# A nanobody against Kushneria TusB

A methionine, flexible and hydrophobic, sits on a helix of the sulfurtransferase complex subunit TusB from Kushneria. Around it lies a binding site of nonpolar side chains, acidic residues and a stretch of strand. The binder is a nanobody, and both chains are numbered sequentially, without an antibody numbering scheme. All structures and binding outcomes here are computed, and none has been measured.

Target: MMADTIQLPAISSGATLHLLNRATHAHGTWEEMMRALGEQDPVLLIEDGVTSLIRPPKALMALGERLYVLEEDLQARGVTSLLFEIGAQRIDMQGFVLLTERCERIISWF

Starting nanobody: EVQLVESGGGVVQPGGSLRLSCVASRIPFSSSTYAWYRQTPGNQRDWLATILGGSSPYYADSVKGRFTVSRDNAKNTVYLQMNSLRPEDTALYYCRDHGSGYWGQGTLVTVSS

Predicted complex (target, then binder):
Amino acid sequence: MMADTIQLPAISSGATLHLLNRATHAHGTWEEMMRALGEQDPVLLIEDGVTSLIRPPKALMALGERLYVLEEDLQARGVTSLLFEIGAQRIDMQGFVLLTERCERIISWF
Amino acid sequence: EVQLVESGGGVVQPGGSLRLSCVASRIPFSSSTYAWYRQTPGNQRDWLATILGGSSPYYADSVKGRFTVSRDNAKNTVYLQMNSLRPEDTALYYCRDHGSGYWGQGTLVTVSS
Repeated sequence: MMADTIQLPAISSGATLHLLNRATHAHGTWEEMMRALGEQDPVLLIEDGVTSLIRPPKALMALGERLYVLEEDLQARGVTSLLFEIGAQRIDMQGFVLLTERCERIISWF
Repeated sequence: EVQLVESGGGVVQPGGSLRLSCVASRIPFSSSTYAWYRQTPGNQRDWLATILGGSSPYYADSVKGRFTVSRDNAKNTVYLQMNSLRPEDTALYYCRDHGSGYWGQGTLVTVSS
């Protein structure tokens, strides 16, 4: 019964946090986010955006350690076990708050 | 330039309720993420709640169930409904626009008998 918060890597002080609320097949929103995405910017999947991990586009997987997913939303949608091997960093609400505080800007894509 | 004006603070007895408002001037409001924080003297600001551009709310455990964040895009306003207030909720309450990084000046909430 151990619940560990994922240790956040160093975040650039000028980074923008991109919150993706929609699955990546909502192409307009996804394309707009990718055009705005800086090289150091983290992406956090929330709400229905977590379903993007079921069949993730290659560009999403290429984010590597910059890709985060909110554990609460994974559990709510029953996709936790299918997504374990993807390498996206799972965070809880404490991790969410840390991301929002470390990033200079937050943009929500919905 | 972005200006944030908080209001609705005041003195209330324990168990009471208050509704805070944060009016945002300058665009864009509907795509921006807003958060409420509070600060007591001598301490850092504590995150309370965040409402996303799509109106999805997220809460700190300390206020979940008692506080509700909402937004009205037609009025460029973010609200914080605070119920079941306790003396430890006494603080200066701030609204923050994460799109611009700007903070408001705060509105004082005092919970005492």

Initially, the binder's framework residue Trp47 rests on target Met93 and Val97. In CDR2, Tyr58 lies against target Leu70, Met93 and Phe96 and hydrogen-bonds to Glu47 and Asp73. In CDR3, His98 pairs backbones with target Ile106.

Every substitution is made in the binder. Each mutant is built on and compared with the incumbent, the best design so far.

## 1. Ser31→Asn and Gly54→Pro

This mutant should bind about as avidly as the starting design. Asn31 in CDR1 only grazes the target, as serine did. Pro54 in CDR2 settles against target Phe110, and binder Ser55 gains a hydrogen bond to target Asn21, but Tyr58 leaves target Phe96. Gains and losses may cancel, and the incumbent stays.

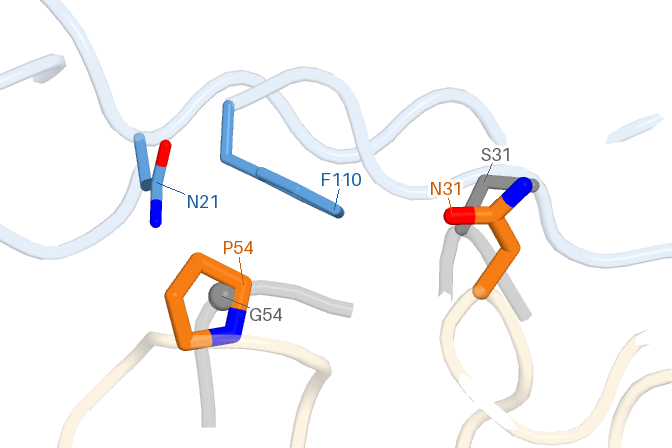
Gly54→Pro and Ser31→Asn near target Asn21 and Phe110, with old side chains gray, new ones orange and target residues blue. Dashes in these pictures mark polar contacts in a single prediction; the text goes by what most predictions agree on, which may be fewer bonds.

## 2. Gly53→Pro and Tyr58→Phe

With these CDR2 substitutions, the binder is predicted to bind more loosely. Gly53 only brushes target Ser108 and Phe110, while Tyr58 hydrogen-bonds to the target's acids. Proline restricts the backbone and phenylalanine lacks the hydroxyl, but no reliable pose emerges to show which matters. Neither is kept.

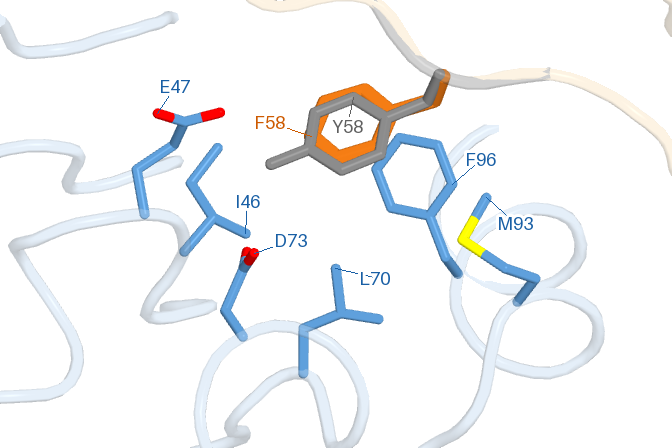
Tyr58→Phe, overlaid on the earlier pose, among target Glu47, Leu70, Asp73, Met93 and Phe96.

## 3. His98→Trp

Following this substitution, the complex shows improved predicted binding. The backbone bond to target Ile106 goes, but the indole lies against target Phe96, Thr100 and Ile106. Burying this larger nonpolar surface apparently outweighs both that bond and the packing lost by binder Thr50 and Leu52. The mutant becomes the incumbent.

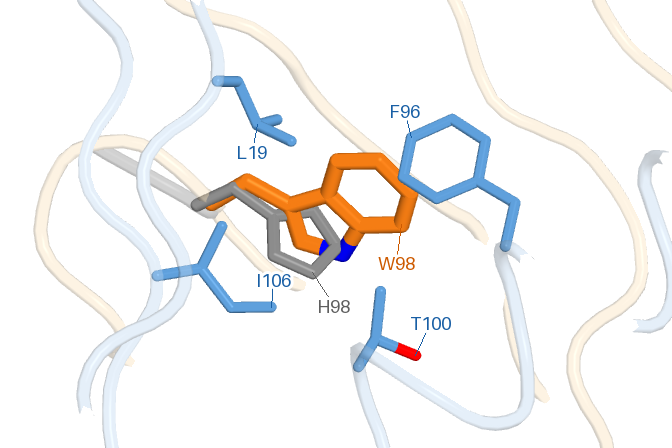
His98→Trp beside target Phe96, Thr100 and Ile106, with the old binder overlaid on the new pose.

## 4. Gly54→Thr and Tyr58→Phe

For this binder, the pair is predicted to help binding. The pose shifts, and Thr54 packs against target Glu47 and makes a backbone hydrogen bond to it, where glycine had no stable contact. Phe58 gives up tyrosine's bond to target Asp73 and lies against Glu72 and Met93. Binder Thr50 and Trp98 also reach that methionine. Both substitutions are carried forward, their contributions unseparated.

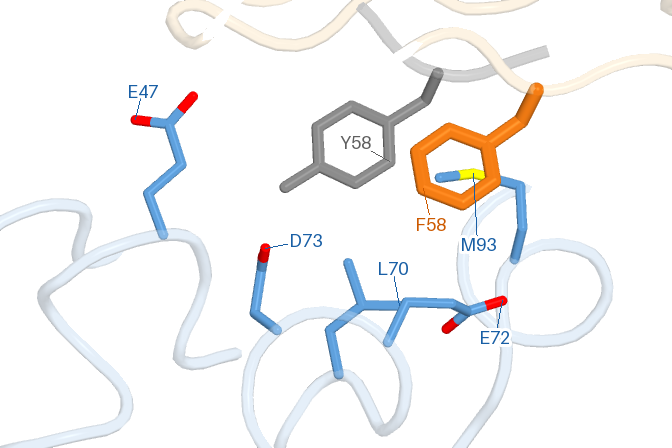
Tyr58→Phe among target Glu47, Leu70, Glu72, Asp73 and Met93.

## 5. Phe58→Ile and Gly99→Thr

This mutant should bind far less avidly than the incumbent, which stays. It cannot be placed reliably on the target. Isoleucine removes the ring lying on target Glu72 and Met93, while threonine may disturb the backbone pairing of CDR3's Gly99 with target Ser108.

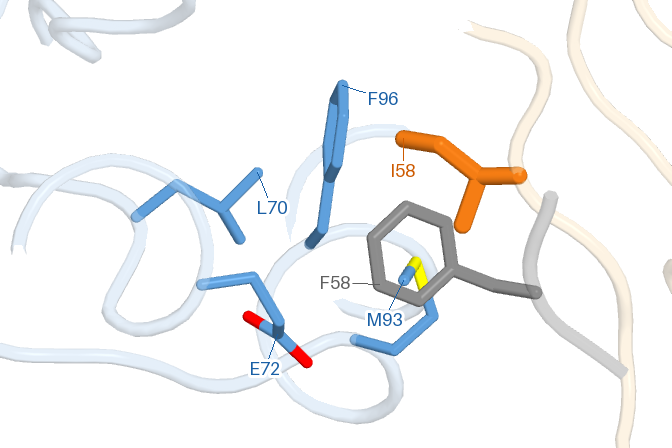
Phe58→Ile near target Leu70, Glu72, Met93 and Phe96.

## 6. Ser31→Glu, Thr33→Val and Gly53→Pro

With these substitutions, the binder is expected to bind more tightly. Glu31 keeps serine's contact with target Phe110, adding a salt bridge to Arg22 and a backbone hydrogen bond to Asn21. Val33, like threonine, merely skims target Ile46. Pro53 packs against target Glu47, although the backbone bonds from binder positions 53 and 54 disappear.

The charge pairing is a plausible but unisolated source of the gain. All three are kept. Pro53 and Phe58, unfavorable together in mutant 2, now coexist, suggesting that context matters.

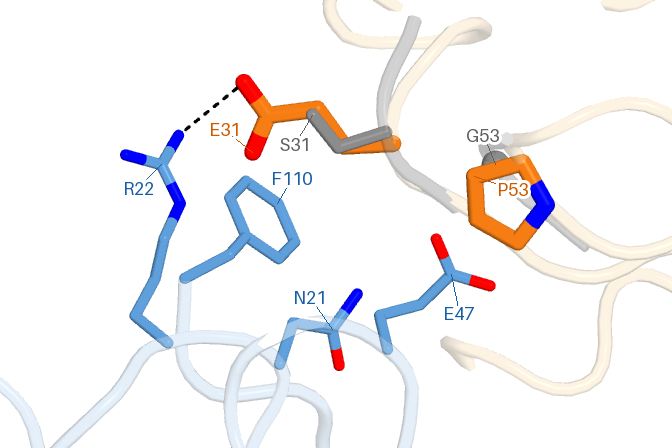
Ser31→Glu and Gly53→Pro with target Asn21, Arg22, Glu47 and Phe110.

## 7. Val33→Phe and Trp98→Ala

Following these substitutions, predicted binding is severely impaired, and no dependable pose remains. Alanine cannot cover target Met93, Phe96, Val97 and Thr100 as tryptophan does, and phenylalanine may crowd the space near target Ile46. The incumbent stands.

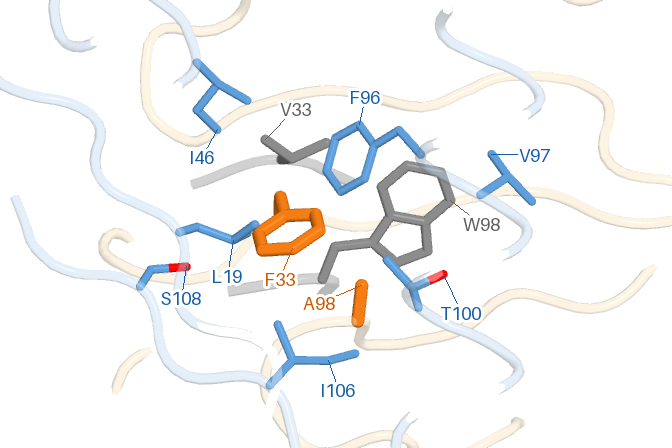
Trp98→Ala and Val33→Phe near target Ile46, Phe96, Val97 and Thr100.

## 8. Phe58→Trp and Arg96→Glu

This pair is predicted to hinder binding greatly and is dropped. The pose is unresolved. An indole may fit poorly against target Glu72 and Met93. Binder Arg96 in CDR3 only grazes target Thr100 and Ile106, but reversing its charge could unsettle the loop.

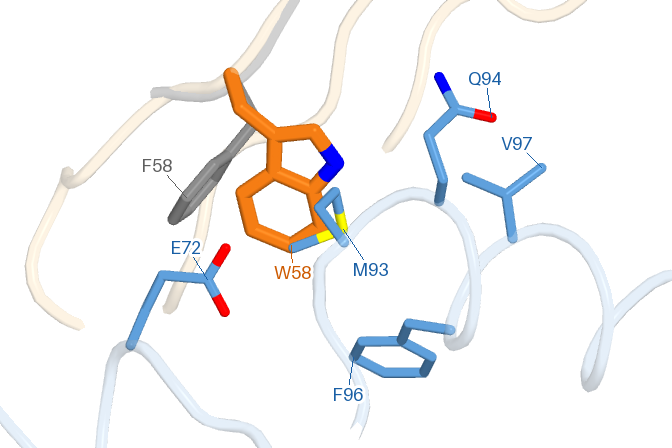
Phe58→Trp, overlaid on the earlier pose, near target Glu72, Met93 and Phe96.

## 9. Leu52→Tyr, Gly99→Lys and Ser100→Thr

This mutant should bind far less avidly, so the incumbent remains. Leu52 lies close to target Glu47, Leu70, Asp73 and Met93, Gly99 bonds to Ser108, and binder Ser100 brushes Ile106. Each replacement is larger, but without a credible pose, crowding is only a conjecture.

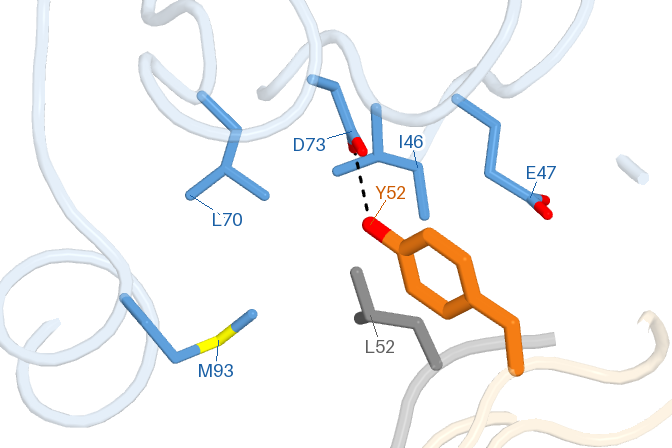
Leu52→Tyr among target Ile46, Glu47, Leu70, Asp73 and Met93.

## 10. Arg96→Pro and Gly99→Ser

With these substitutions, the binder is predicted to bind much more loosely, and its placement is uncertain. Both reduce backbone freedom in CDR3, which could spoil the pairing with target Ser108. Neither is retained.

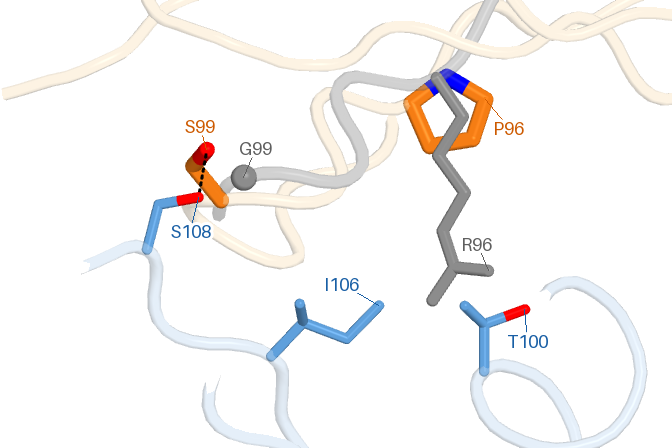
Gly99→Ser and Arg96→Pro near target Thr100, Ile106 and Ser108.

## 11. Thr50→Glu, Pro53→Val and Ser100→Val

Following these changes, modelled binding is greatly impaired, with no trustworthy pose. Glutamate puts a charge where threonine meets target Met93, a likely cost. The valines replace the proline against target Glu47 and the serine near Ile106, with unknown effect. The incumbent stays.

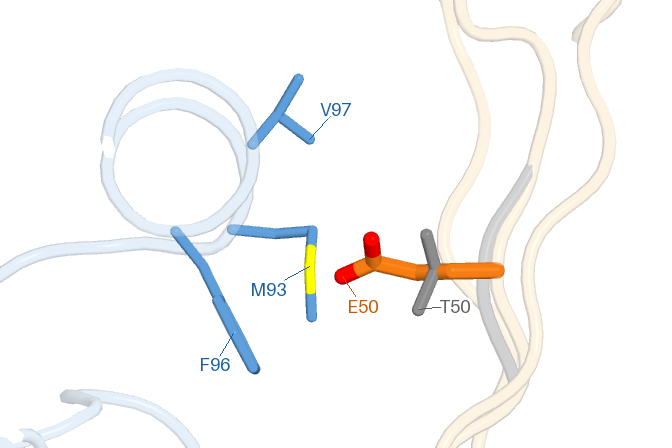
Thr50→Glu, overlaid on the earlier pose, near target Met93, Phe96 and Val97.

## 12. Trp98→His

For this binder, the reversion is predicted to hinder binding greatly. In a different pose, histidine regains the backbone bond to target Ile106 and touches target Thr100, but leaves Met93, Phe96 and Val97. This lone substitution confirms the preference for tryptophan, probably for its broad nonpolar face. Trp98 stays.

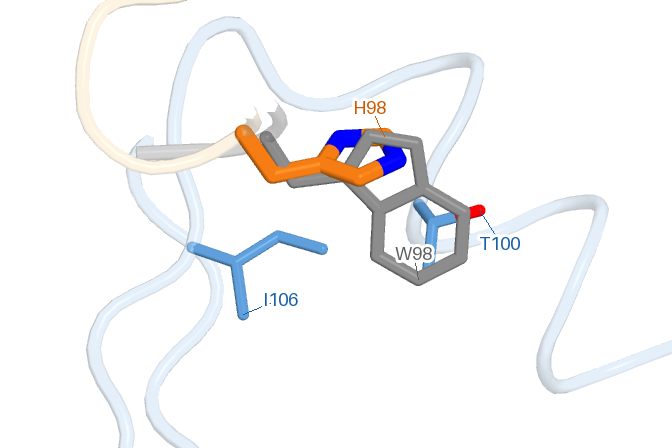
Trp98→His beside target Thr100 and Ile106, with the old binder overlaid on the new pose.

## 13. Ser32→His and Ser100→Thr

This mutant should bind far more avidly than the incumbent, and replaces it. His32 in CDR1 lightly touches target Ser108 and Phe110, where serine had no stable contact. Binder Thr100 skims target Ile106 as before. Such faint contacts do not explain so large a gain.

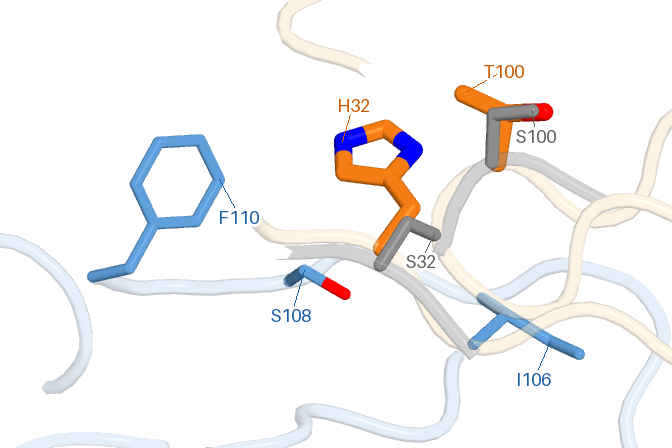
Ser32→His and Ser100→Thr near target Ile106, Ser108 and Phe110.

## 14. Leu52→Met and Phe58→Tyr

With this pair, the binder is expected to bind more loosely. Met52 turns leucine's glancing contacts into packing against target Leu19, Ile46, Glu47 and Phe96, and Tyr58 recovers the hydrogen bond to Asp73. However, the pose shifts, and binder Glu31 loses its bonds to target Asn21 and Arg22. The local gains seem not to repay that loss, and the incumbent holds.

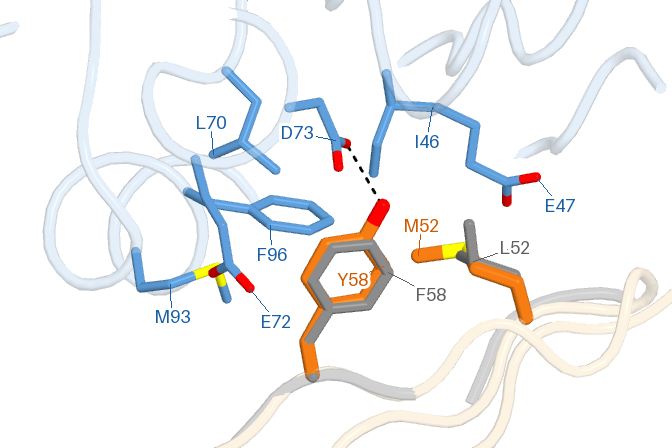
Phe58→Tyr and Leu52→Met near target Ile46, Glu47, Asp73 and Met93, with the old binder overlaid on the new pose.

## 15. Gly99→Asp, Thr100→Val and Gly101→Ile

Following these CDR3 substitutions, predicted binding is severely impaired. Asp99 hydrogen-bonds to target Ser108, but glycine's backbone-to-backbone pairing is gone. Val100 and Ile101 leave target Ile106, the latter just reaching Glu104. Binder Glu31 again loses its bonds to target Asn21 and Arg22, suggesting that the disturbance spreads. None is kept.

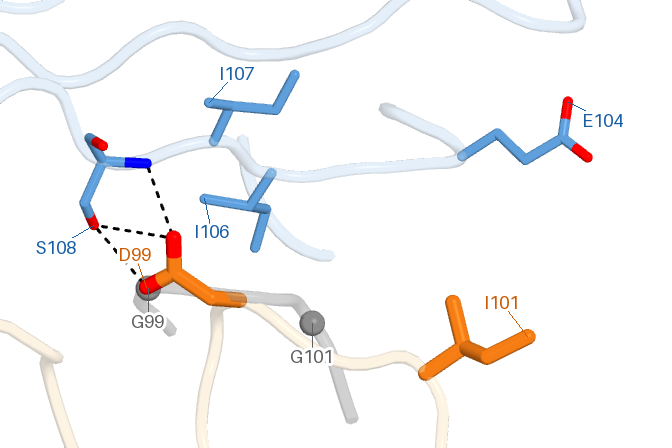
Gly99→Asp and Gly101→Ile near target Glu104, Ile106 and Ser108.

## 16. Glu31→Asp and Val33→Ser

This CDR1 pair is predicted to hinder binding greatly and is discarded. Aspartate keeps the charge but is shorter, and it loses target Arg22 and Asn21 while only grazing Phe110. Ser33 gains a hydrogen bond to target Ser108, yet the pose shifts and binder Thr50 leaves target Met93. Reach may matter as well as charge.

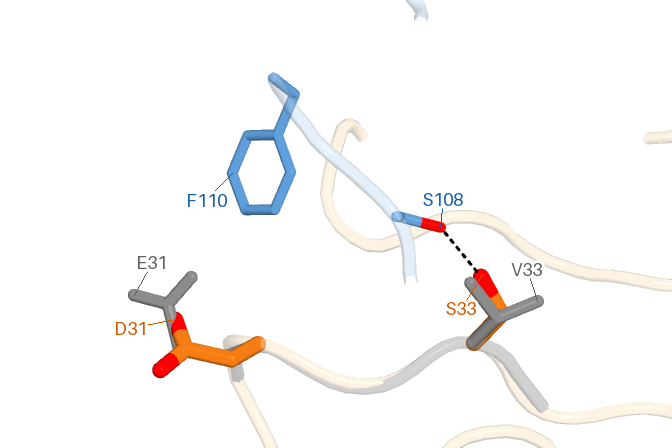
Glu31→Asp and Val33→Ser near target Ser108 and Phe110, with the old binder overlaid on the new pose.

## 17. Trp98→His and Gly101→Pro

This mutant should bind far less avidly, and the incumbent stays. As in mutant 12, the pose changes and histidine trades contact with target Met93, Phe96 and Val97 for backbone pairing with Ile106. Pro101 makes no lasting contact. Losing the indole could alone account for the decline.

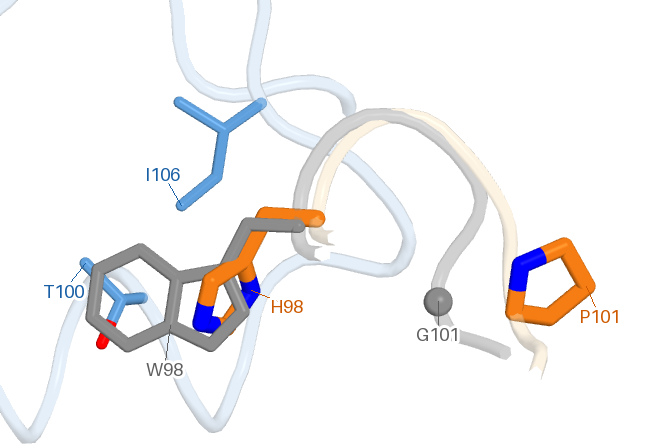
Trp98→His and Gly101→Pro near target Thr100 and Ile106, with the old binder overlaid on the new pose.

## 18. Thr50→Ile and Arg96→Gly

With these substitutions, the binder is predicted to bind much more loosely, and no pose is convincing. Isoleucine suits target Met93 chemically but may be too bulky. Glycine removes the arginine that now hydrogen-bonds to the backbone of target Thr100. Neither is kept.

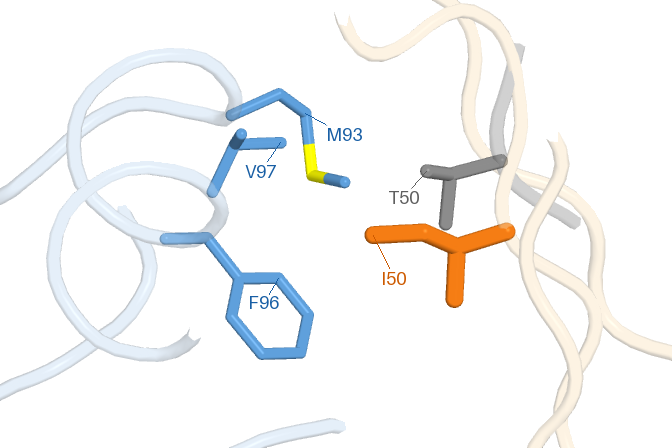
Thr50→Ile near target Met93, Phe96 and Val97.

## What TusB asks of a binder

The best design is mutant 13, whose interface is confidently modelled and whose predicted binding far exceeds that of the start. It carries Ser31→Glu, Ser32→His, Thr33→Val, Gly53→Pro, Gly54→Thr, Tyr58→Phe, His98→Trp and Ser100→Thr.

Final nanobody: EVQLVESGGGVVQPGGSLRLSCVASRIPFSEHVYAWYRQTPGNQRDWLATILPTSSPFYADSVKGRFTVSRDNAKNTVYLQMNSLRPEDTALYYCRDWGTGYWGQGTLVTVSS

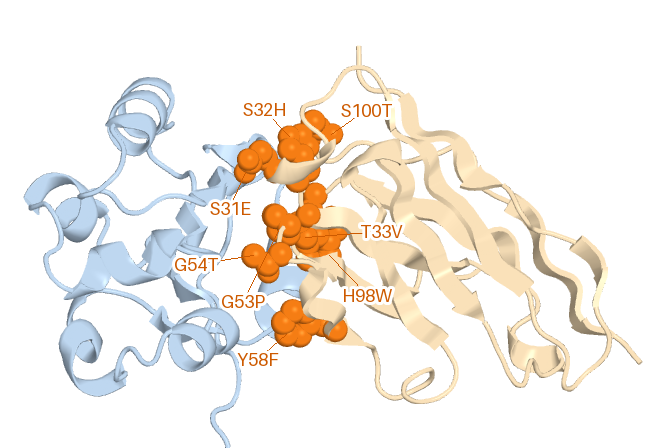
The final complex, with the target pale blue, the binder pale orange and side chains that differ from the start as orange spheres.

The predictions favor nonpolar cover for the target's Met93 helix. Binder Trp98, spanning target Met93, Phe96, Val97 and Thr100, is the only choice tested in isolation. Binder Trp47, Thr50 and Phe58 complete the cover of the methionine.

Around this core, the favored binder has a long acidic side chain at 31 for target Arg22, and compact Pro53 and Thr54 against target Glu47. Its Gly99 pairs backbones with target Ser108, and its Arg96 bonds to the backbone of target Thr100. Binder His32 and Thr100 are favored together, for reasons the contacts leave unclear.

The predictions argue against a smaller side chain at binder position 98. They also disfavor replacing Gly99, Arg96 or Thr50, or shortening Glu31, although these changes were always accompanied by others. Added contacts appear to offer little when they displace the polar anchors elsewhere in the interface.